Side chain swaps in an antibody against pyrimidine/purine nucleoside phosphorylase

This site on pyrimidine/purine nucleoside phosphorylase posed a mixed chemical problem. Aromatic rings and exposed strand backbone lay among acidic and basic side chains, so an antibody had to cover nonpolar surface while leaving polar groups with partners or access to water.

Target sequence: MKQFENVNVELEGNSYFDGAVTSRTVNFPDGSRKTLGFMLPGEYEFGTAAAELMEITSGELDVKLPGSDEWLSIKGGESFNVPADSKFQVKVKRVTDYCCSYL

Starting antibody Fv: VH: QVQLVESGGGVVRPGRSLRLSCAASGFTFSGYPMNWVRQAPGKGLEWVAYISTDGYKKYYRDSVKGRFTISRDDSKNTLYLQMNSLRTEDTAVYYCARLSQMLYDPEIFAARMDVWGLGTTVTVSS VL: DIVMTQSPLSLSVTPGEPASISCRSSQSLLTGKGLSLLDWYLQKPGHSPQLLIYLASYRDSGVPDRFSGSGSGTEYTLKISRVEAEDVGVYYCMQTLQIPFTFGQGTKLEIK

Folding the sequences together gives this model.
Amino acid sequence: MKQFENVNVELEGNSYFDGAVTSRTVNFPDGSRKTLGFMLPGEYEFGTAAAELMEITSGELDVKLPGSDEWLSIKGGESFNVPADSKFQVKVKRVTDYCCSYL
Amino acid sequence: QVQLVESGGGVVRPGRSLRLSCAASGFTFSGYPMNWVRQAPGKGLEWVAYISTDGYKKYYRDSVKGRFTISRDDSKNTLYLQMNSLRTEDTAVYYCARLSQMLYDPEIFAARMDVWGLGTTVTVSS
Amino acid sequence: DIVMTQSPLSLSVTPGEPASISCRSSQSLLTGKGLSLLDWYLQKPGHSPQLLIYLASYRDSGVPDRFSGSGSGTEYTLKISRVEAEDVGVYYCMQTLQIPFTFGQGTKLEIK
């Protein structure tokens, strides 16, 4: 993935965990949305309403997915899915750039 | 093995000061916002103060604002509460509590106190 | 300040029977995404508080599944499907929607 074309980007971004995690909404012509952002090194917990696809553009994290006690290593160029109505934890090892799709 | 242990409580007269400490172990202290919560004898729980992970955002209940100062020293894994101009109504057991935070969908930020200390008793009497 | 009101303030239950505790807030704790910023805590005799439920219905790790939370808006309920002796203590609801965070008065659960 190199760039999105023909999209609307919301001017006001979001900042979480005292600035350590950010997001910015991108709206597509078909009505779908994604968020782009980054995460600083640290430990975070996220909850899902809709199912999500997390694509890691660059960086490195470990993720613990719903229903598992194991941590999975995820690096730039990799992705993982999270079910709707659930939660997951991440341990970000270095600045990590991400794209989240809401399914 | 995650643990919070408070200390520094005691018996003092009104108008005096105490400094409470909360020693953290078994987790990355610098990654969590922290709270103080108190409980007067025979009474319920009452939130007192909050400090963010980086220490720059601090919030207090109105009755202690200007008298109490929350702080943290991440190099020592320790949370503090400086209590000045103590009043009899400040008499309570003081708990430190770790705030676990969760981003639930980009518009919702949820928090809960998932780890509590053992408590330290402050008695303010004339 | 958001006022949290619990009922009953005291409850005696026969072991193995269900128990139900209500919590009402003076304003809605519901967020724009349908989640409520409401926690439940238990303080056992002689102990510090412990988290049971957050976001009205999510059990904390290690909390037995006989505990369940429900509710939305201004009305919330904690249920214990089968009360055990270890469930004795004082239960508190708390809102985290706004500063100051505020607790209910507590509900004391006892065994008959």
């Amino acid at each position: 993935m190199k760039q999105f074309e023909n999209v609307n980007v919301e001017l006001e971004g979001n900042s979480y965990f005292d600035g350590a995690v950010t997001s910015r909404t991108v709206n597509f012509p078909d009505g779908s949305r994604k968020t782009l952002g980054f995460m600083l090194p640290g430990e975070y917990e996220f909850g899902t309403a809709a199912a999500e696809l997390m694509e890691i553009t660059s960086g490195e994290l470990d993720v613990k997915l719903p229903g598992s006690d194991e941590w999975l290593s995820i690096k730039g160029g990799e992705s993982f899915n999270v079910p709707a109505d659930s939660k997951f934890q991440v341990k970000v090892k270095r600045v990590t750039d991400y794209c989240c799709s809401y399914l | 093995q995650v643990q919070l242990v408070e200390s520094g409580g005691g018996v003092v007269r009104p108008g005096r000061s105490l400094r409470l400490s909360c020693a953290a172990s078994g987790f990355t202290f610098s990654g969590y916002p922290m709270n103080w919560v108190r409980q007067a004898p025979g009474k319920g729980l009452e939130w007192v103060a909050y400090i963010s992970t980086d220490g720059y955002k601090k919030y207090y209940r109105d009755s202690v604002k200007g008298r109490f100062t929350i702080s943290r020293d991440d190099s020592k894994n320790t949370l503090y509460l400086q209590m000045n101009s103590l009043r009899t109504e400040d008499t309570a057991v003081y708990y430190c509590a770790r705030l676990s935070q969760m981003l639930y969908d980009p518009e919702i930020f949820a928090a809960r106190m998932d780890v509590w200390g053992l408590g330290t008793t402050v008695t303010v009497s004339s | 300040d958001i006022v949290m009101t619990q009922s009953p303030l005291s409850l005696s239950v026969t072991p193995g029977e269900p128990a139900s505790i209500s919590c009402r807030s003076s304003q809605s704790l519901l967020t724009g995404k349908g989640l409520s910023l409401l926690d439940w805590y238990l303080q056992k005799p002689g102990h510090s508080p412990q988290l049971l439920i957050y976001l009205a219905s999510y059990r904390d790790s290690g909390v037995p599944d006989r505990f369940s939370g429900s509710g939305s808006g201004t009305e919330y309920t904690l249920k214990i499907s089968r009360v055990e002796a270890e469930d004795v203590g004082v239960y508190y609801c708390m809102q985290t929607l706004q500063i100051p965070f505020t607790f209910g008065q507590g509900t004391k659960l006892e065994i008959k």

Structures and binding changes alike were computed rather than measured, reflecting how a structure prediction model judged each variant's interface. The prefixes H: and L: mark the antibody's heavy and light chains, numbered sequentially, and unprefixed residues belong to the target. Each mutant was compared with the parent sequence, meaning the best design up to that point.

In the starting model, CDR-H3 lay along Glu45 to Ala49 and against the rings of Tyr16 and Phe17. CDR-H2 met Asp18, and the light chain reached Lys87.

Mutant 1. Phenylalanine in place of H:Gly31, in CDR-H1, raised predicted affinity. Glycine had made no steady contact, whereas the new ring rested against Pro41, Gly42 and Glu43. Covering this unused surface probably supplied the gain, and the swap was carried forward.

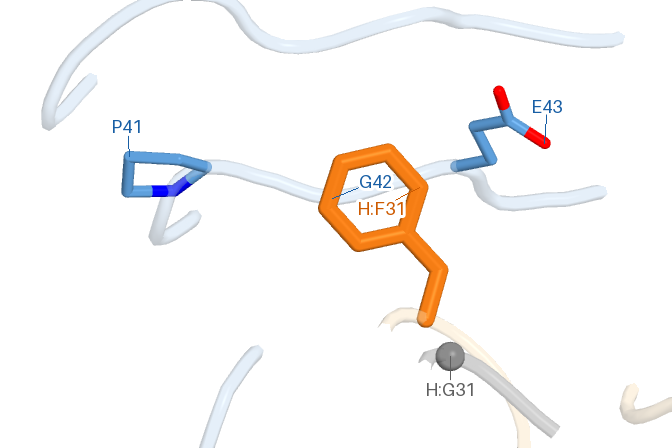
Phenylalanine in place of H:Gly31 near Pro41, Gly42 and Glu43, with the old residue gray, the new one orange and the target's residues blue. Throughout, dashed lines are the polar contacts of just the one model drawn; only those that persist from model to model count as bonds in the text.

Mutant 2. With asparagine in place of H:Phe31, predicted affinity was about the same. The smaller amide touched only Glu43, but contacts appeared elsewhere, including a salt bridge from H:Glu107 to Arg33. These may have offset the loss of the ring. The parent sequence kept phenylalanine.

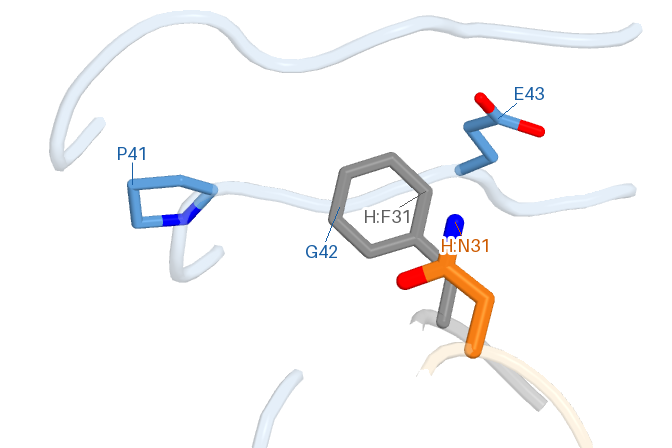
Asparagine in place of H:Phe31, beside Pro41, Gly42 and Glu43.

Mutant 3. Asparagine in place of H:Ser52, in CDR-H2, strengthened the modelled interaction. Serine had simply rested against Asp18, and asparagine added a hydrogen bond to it. An amide reaches farther than a serine hydroxyl, which probably let it donate to the carboxylate. This swap was kept.

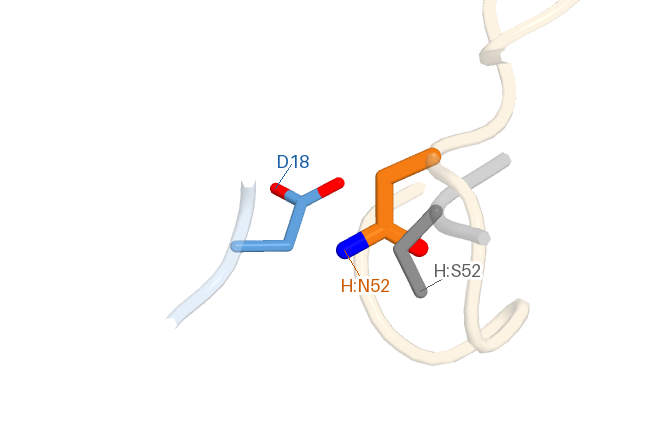
Asparagine in place of H:Ser52, beside Asp18.

Mutant 4. Glycine in place of H:Asp105 and methionine in place of H:Phe109, both in CDR-H3, gave higher predicted affinity. Aspartate had only grazed Gly47 and Tyr102, while glycine formed a backbone hydrogen bond with Gly47. Flexible methionine reached both Tyr16 and Phe17, where the parent's ring had met only Phe17. Either swap could have helped, and both were kept, although L:Tyr54 lost its hydrogen bond to Lys87.

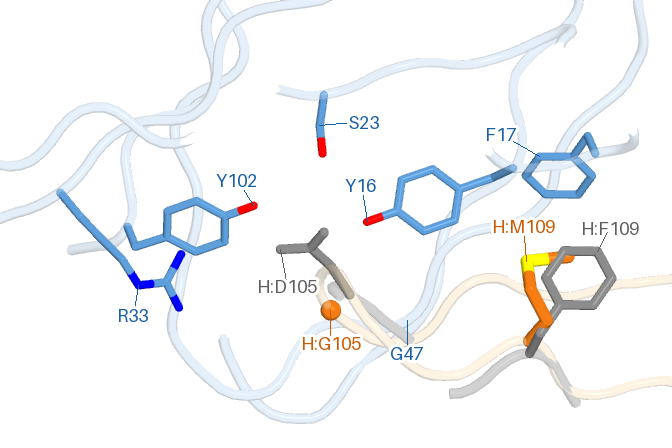
Glycine in place of H:Asp105 and methionine in place of H:Phe109, with Tyr16, Phe17, Gly47 and Tyr102.

Mutant 5. Aspartate in place of H:Pro106 and isoleucine in place of H:Met109 left the modelled interaction essentially unchanged. Aspartate retained the backbone hydrogen bond to Tyr16 and added a salt bridge with Arg33. Isoleucine lost touch with Tyr16 and Phe17, though neighbouring H:Ile108 now met them. Gains and losses within CDR-H3 may have cancelled, and neither swap was kept.

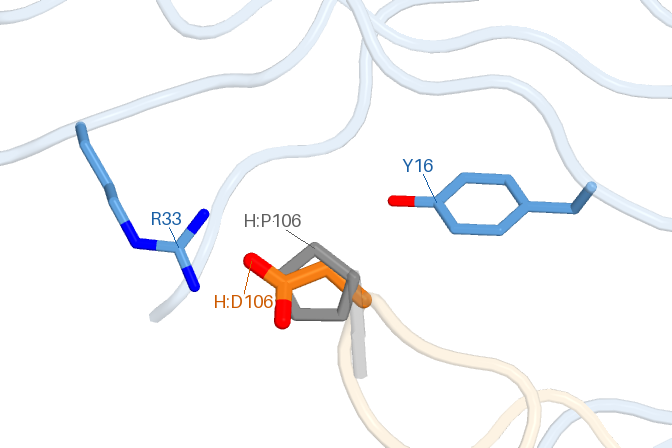
Aspartate in place of H:Pro106, with Tyr16 and Arg33.

Mutant 6. With asparagine in place of H:Thr53 and aspartate in place of H:Pro106, predicted affinity held level. Aspartate paired with Arg33 and hydrogen bonded to Tyr102. In CDR-H2, asparagine gave up threonine's hydrogen bonds to Asp18, while H:Lys57 gained a salt bridge there. This looked like an even trade of polar contacts, and the parent sequence stood.

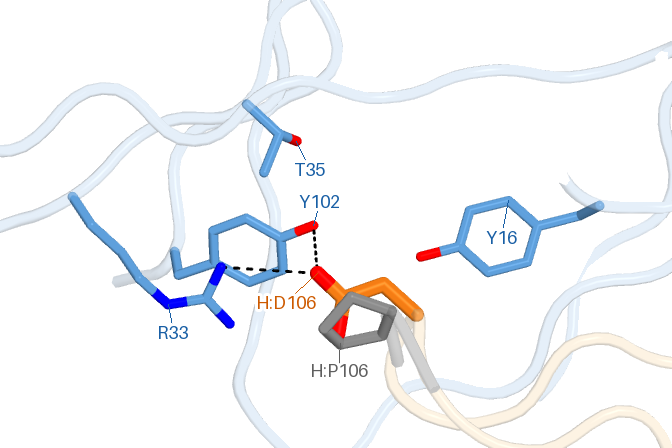
Aspartate in place of H:Pro106, with Tyr16, Arg33, Thr35 and Tyr102.

Mutant 7. Valine in place of H:Leu103, in CDR-H3, and asparagine in place of the framework residue L:Tyr54 made the modelled interaction far weaker. Valine still met Tyr16, Phe17 and Phe46, but H:Tyr104 came away from Thr48 and Ala49. The light chain position had only marginal contact before or after. The shorter valine may have reseated the loop, though this pair could not isolate the cause. Both swaps were dropped.

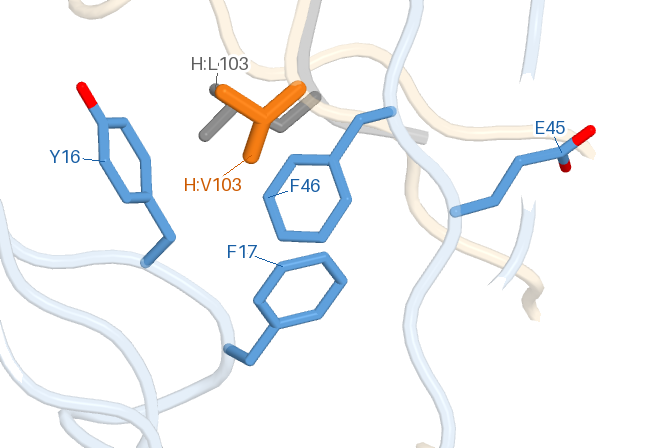
Valine in place of H:Leu103, among Tyr16, Phe17, Glu45 and Phe46.

Mutant 8. Threonine in place of H:Phe31 and phenylalanine in place of H:Leu103 lowered predicted affinity sharply. Threonine touched Gly42 but lost Pro41 and Glu43. The new ring in CDR-H3 met Tyr16 and Phe17 without reaching Phe46, and H:Met109 lost Phe17. Poorer packing at either position could have contributed, and neither swap was retained.

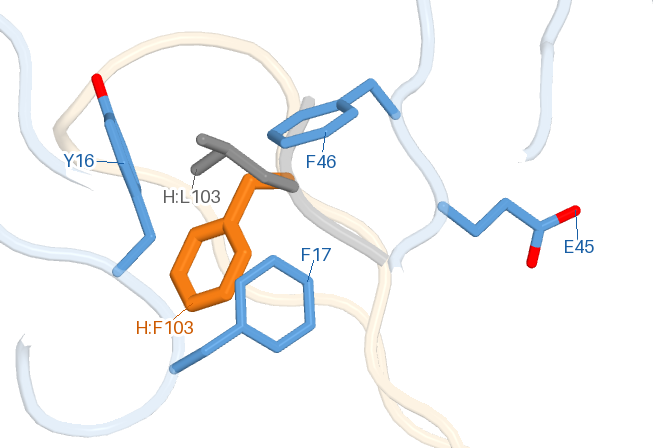
Phenylalanine in place of H:Leu103, with Tyr16, Phe17, Glu45 and Phe46.

Mutant 9. Serine in place of H:Asp54, in CDR-H2, and aspartate in place of H:Pro106 made the modelled interaction stronger. The direct contacts did not explain it: position H:54 had no steady partner before or after, and H:106 simply kept its backbone bond to Tyr16. Elsewhere, L:Tyr54 regained its hydrogen bond to Lys87 and H:Thr53 lost one to Asp18. Since H:Asp54 had sat near Asp18 in the starting model, relief of charge repulsion was one possibility. Both swaps joined the parent sequence.

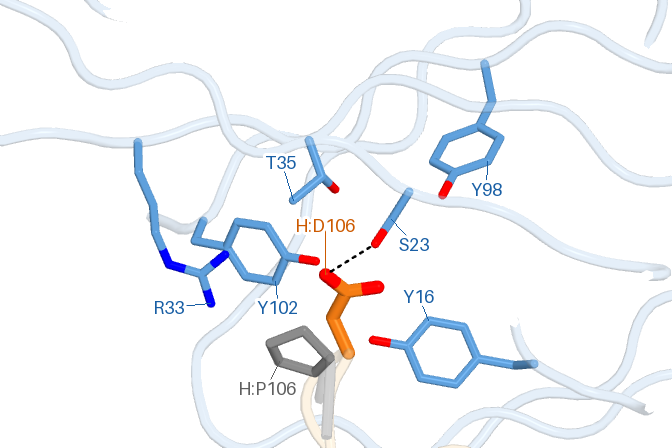
Aspartate in place of H:Pro106, with Tyr16, Arg33, Thr35 and Tyr102.

Mutant 10. With tyrosine in place of H:Met109, predicted affinity was lower. Tyrosine lay against Phe17 and hydrogen bonded to its backbone, but lost methionine's contact with Tyr16, and H:Gln101 came off Phe17. The new bond apparently did not repay the disturbed packing, so methionine stayed.

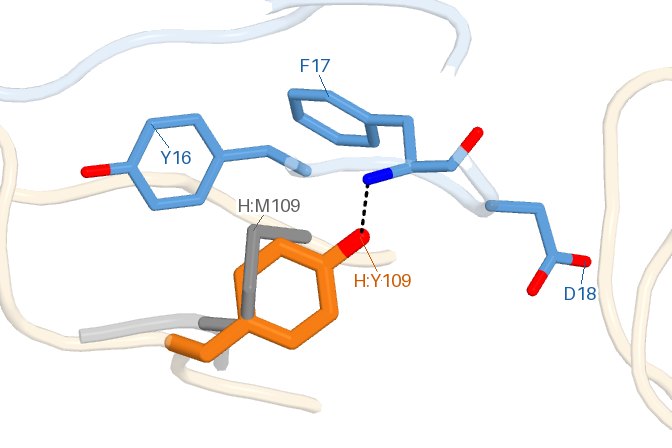
Tyrosine in place of H:Met109, near Tyr16, Phe17 and Asp18.

Mutant 11. Serine in place of H:Tyr56, in CDR-H2, made no appreciable difference to predicted affinity. Tyrosine had lacked a steady target contact and serine only brushed Asp18, suggesting that little depended on this side chain. The swap was not kept.

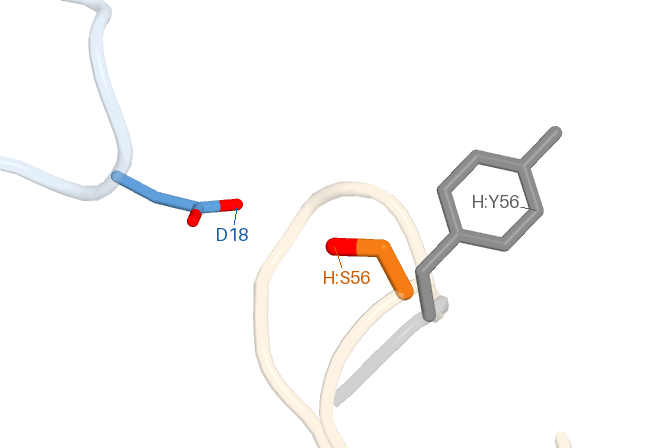
Serine in place of H:Tyr56, near Asp18.

Mutant 12. Arginine in place of H:Ser54 and asparagine in place of H:Tyr104 greatly weakened the modelled interaction. Serine had made no steady contact, but the CDR-H3 tyrosine had covered Gly47, Thr48 and Ala49. The mutant could not be placed reliably on the target, so its contacts were unknown. Either losing the ring or adding a bulky charge might have been responsible, and both swaps were discarded.

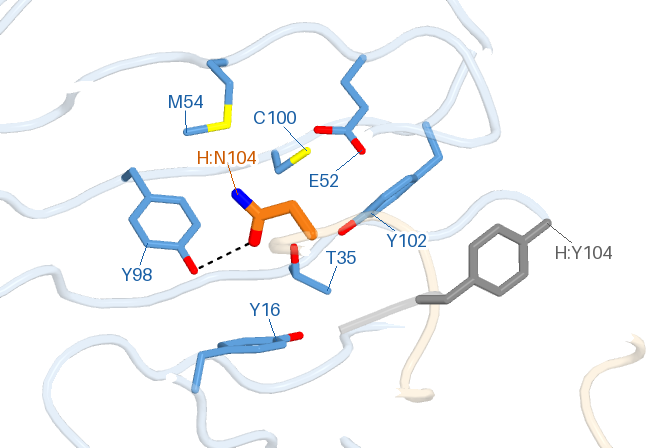
Asparagine in place of H:Tyr104, with the old binder laid onto the new pose and target residues including Tyr16, Thr35 and Tyr102.

Mutant 13. Tyrosine in place of H:Phe31 and leucine in place of H:Met102 gave similar predicted affinity. Tyrosine covered the same patch from Pro41 to Glu43. In CDR-H3, leucine kept Glu45 and Phe46 while exchanging Gly47 for Lys87. Both swaps largely preserved side chain character, which probably explained the tolerance, but neither was adopted.

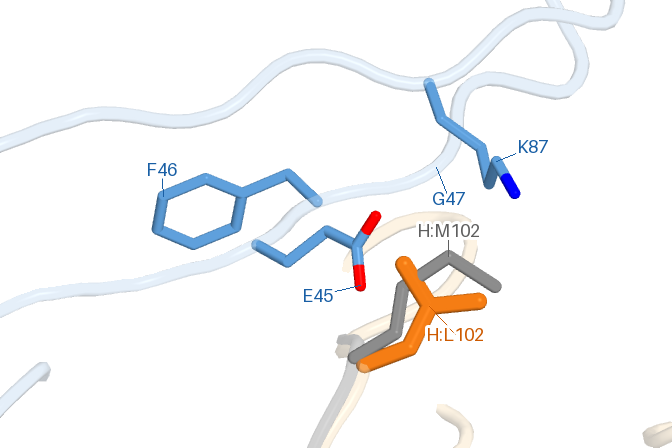
Leucine in place of H:Met102, with Glu45, Phe46, Gly47 and Lys87.

Mutant 14. With histidine in place of H:Arg112, in CDR-H3, the modelled interaction was about as strong as before. The salt bridge with Glu45 gave way to a glancing contact, while L:Tyr54 gained a hydrogen bond to that glutamate. The substitute partner may have compensated. Arginine remained in the parent sequence.

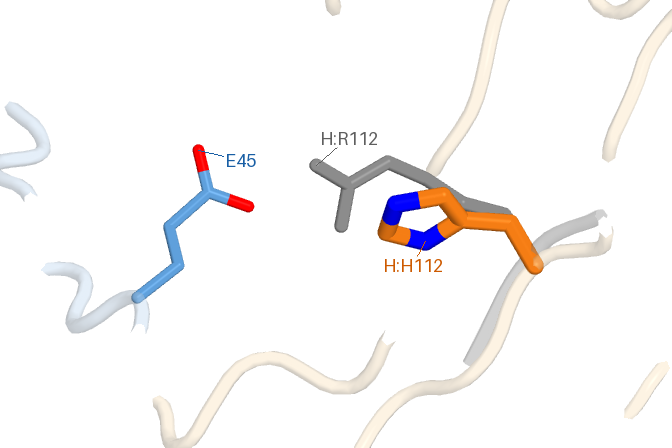
Histidine in place of H:Arg112, near Glu45.

Mutant 15. Valine in place of H:Leu103, this time alone, gave much lower predicted affinity. Like leucine, it met Tyr16, Phe17 and Phe46 and made backbone hydrogen bonds with Glu45 and Gly47, so the contacts did not explain the drop. A shorter side chain can touch the same neighbours while fitting them less well. The swap was rejected, and it could have accounted for the loss in mutant 7.

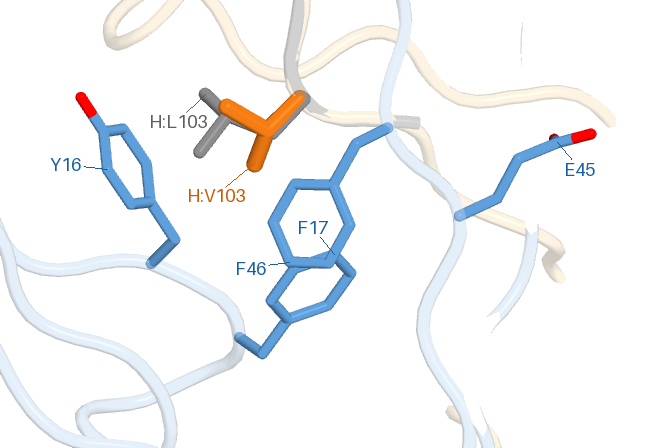
Valine in place of H:Leu103, with Tyr16, Phe17, Glu45 and Phe46.

Mutant 16. Tryptophan in place of H:Leu103 left the modelled interaction far weaker. No dependable binding arrangement emerged to compare with leucine's seat among the aromatic rings. The large, rigid indole may not have fitted there, and leucine was retained.

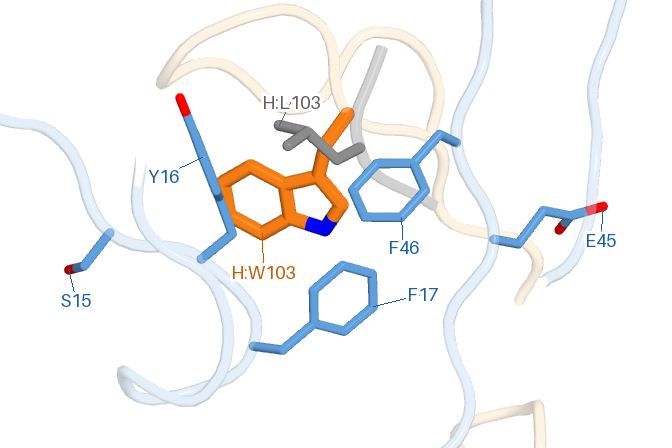
Tryptophan in place of H:Leu103, with Tyr16, Phe17, Glu45 and Phe46.

Mutant 17. With tyrosine in place of H:Phe31 and arginine in place of H:Leu103, predicted affinity was roughly unchanged. Both residues kept their predecessors' contacts. Arginine can lay its aliphatic stem and flat cationic group against aromatic rings, which may have let it stand in for leucine beside Tyr16, Phe17 and Phe46. Neither swap was carried forward.

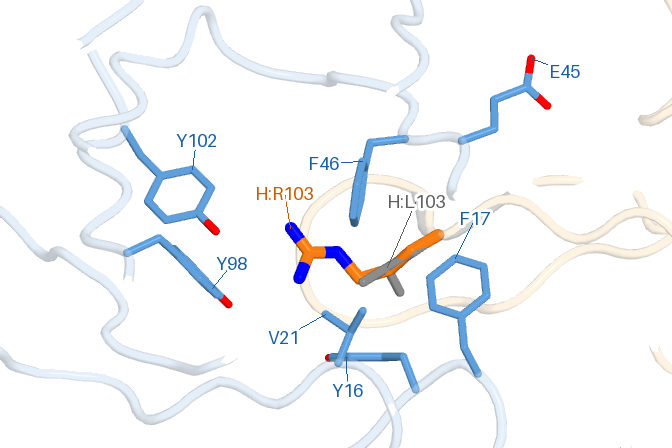
Arginine in place of H:Leu103, with Tyr16, Phe17, Phe46, Tyr98 and Tyr102.

Mutant 18. Tyrosine in place of H:Met109 and aspartate in place of L:Tyr58, in CDR-L2, weakened the modelled interaction. Aspartate formed a salt bridge with Lys87 from a position that had lacked steady contact. The new tyrosine again bonded to the Phe17 backbone and lost Tyr16, as in mutant 10. The added charge pair apparently could not make up for it, and both swaps were dropped.

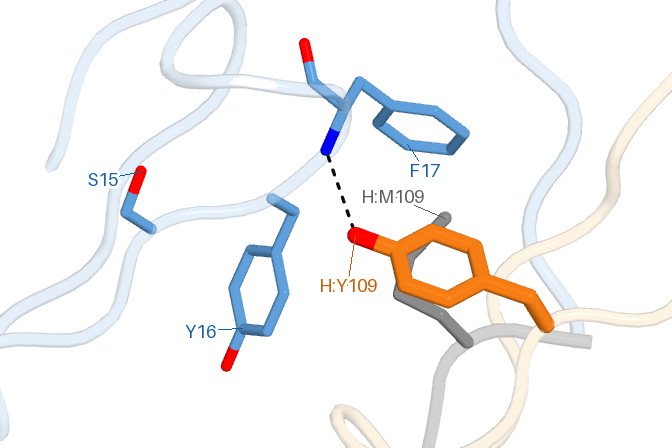
Tyrosine in place of H:Met109, near Ser15, Tyr16 and Phe17.

Mutant 19. With methionine in place of H:Leu103, predicted affinity fell steeply. The aromatic neighbours and backbone hydrogen bonds were the same, leaving no clear explanation in the contacts. Given that arginine had been tolerated, precise fit seemed to matter more here than hydrophobicity alone. The parent sequence kept leucine.

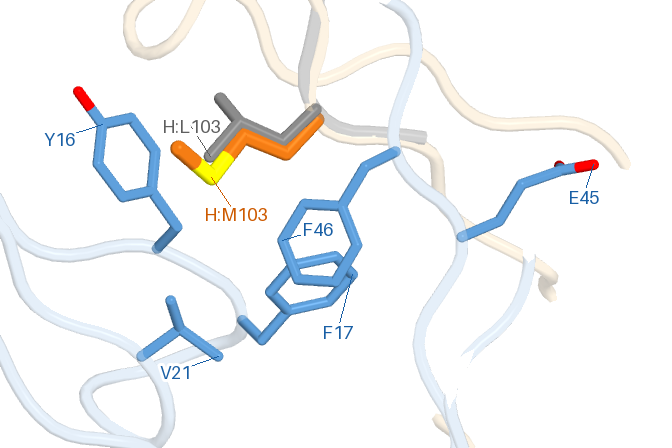
Methionine in place of H:Leu103, with Tyr16, Phe17, Val21, Glu45 and Phe46.

The best design in the series was mutant 9, with a confidently modelled interface and far higher predicted affinity than the start. It carried H:Phe31, H:Asn52, H:Ser54, H:Gly105, H:Asp106 and H:Met109.

Final sequence: VH: QVQLVESGGGVVRPGRSLRLSCAASGFTFSFYPMNWVRQAPGKGLEWVAYINTSGYKKYYRDSVKGRFTISRDDSKNTLYLQMNSLRTEDTAVYYCARLSQMLYGDEIMAARMDVWGLGTTVTVSS VL: DIVMTQSPLSLSVTPGEPASISCRSSQSLLTGKGLSLLDWYLQKPGHSPQLLIYLASYRDSGVPDRFSGSGSGTEYTLKISRVEAEDVGVYYCMQTLQIPFTFGQGTKLEIK

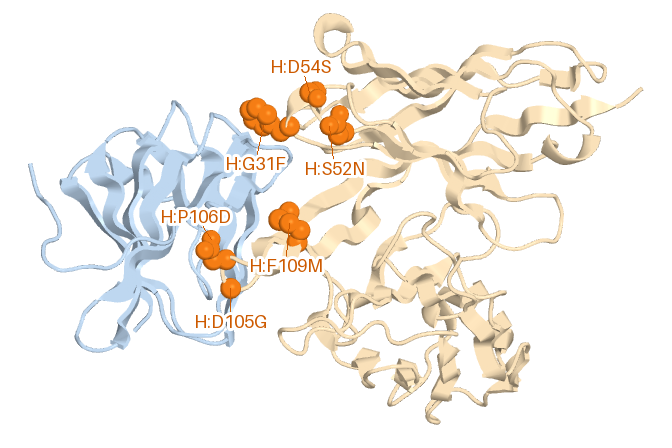
The whole final complex, with the target pale blue, the binder pale orange and the side chains that differ from the start as orange spheres.

The predictions favored an interface built around CDR-H3, with the backbone of H:Leu103 and H:Gly105 bonded to the target strand at Glu45 and Gly47, and H:Tyr104 covering Gly47 to Ala49. Position H:103 was especially selective, suiting leucine against Tyr16, Phe17 and Phe46. Of its replacements, only arginine, tested alongside another swap, held level. At H:109, methionine spanning Tyr16 and Phe17 was preferred to tyrosine.

Around that core, the predictions favored an aromatic ring over glycine at H:31, although asparagine did about as well, and an amide at H:52 to hydrogen bond with Asp18. H:Gly105 with H:Met109, and H:Ser54 with H:Asp106, earned their places only as pairs. Positions H:56, H:102 and H:112 tolerated the swaps tried. The main things to avoid were valine, methionine, tryptophan and possibly phenylalanine at H:103, and giving up close packing for an extra polar contact, since a new hydrogen bond or salt bridge did not reliably raise predicted affinity.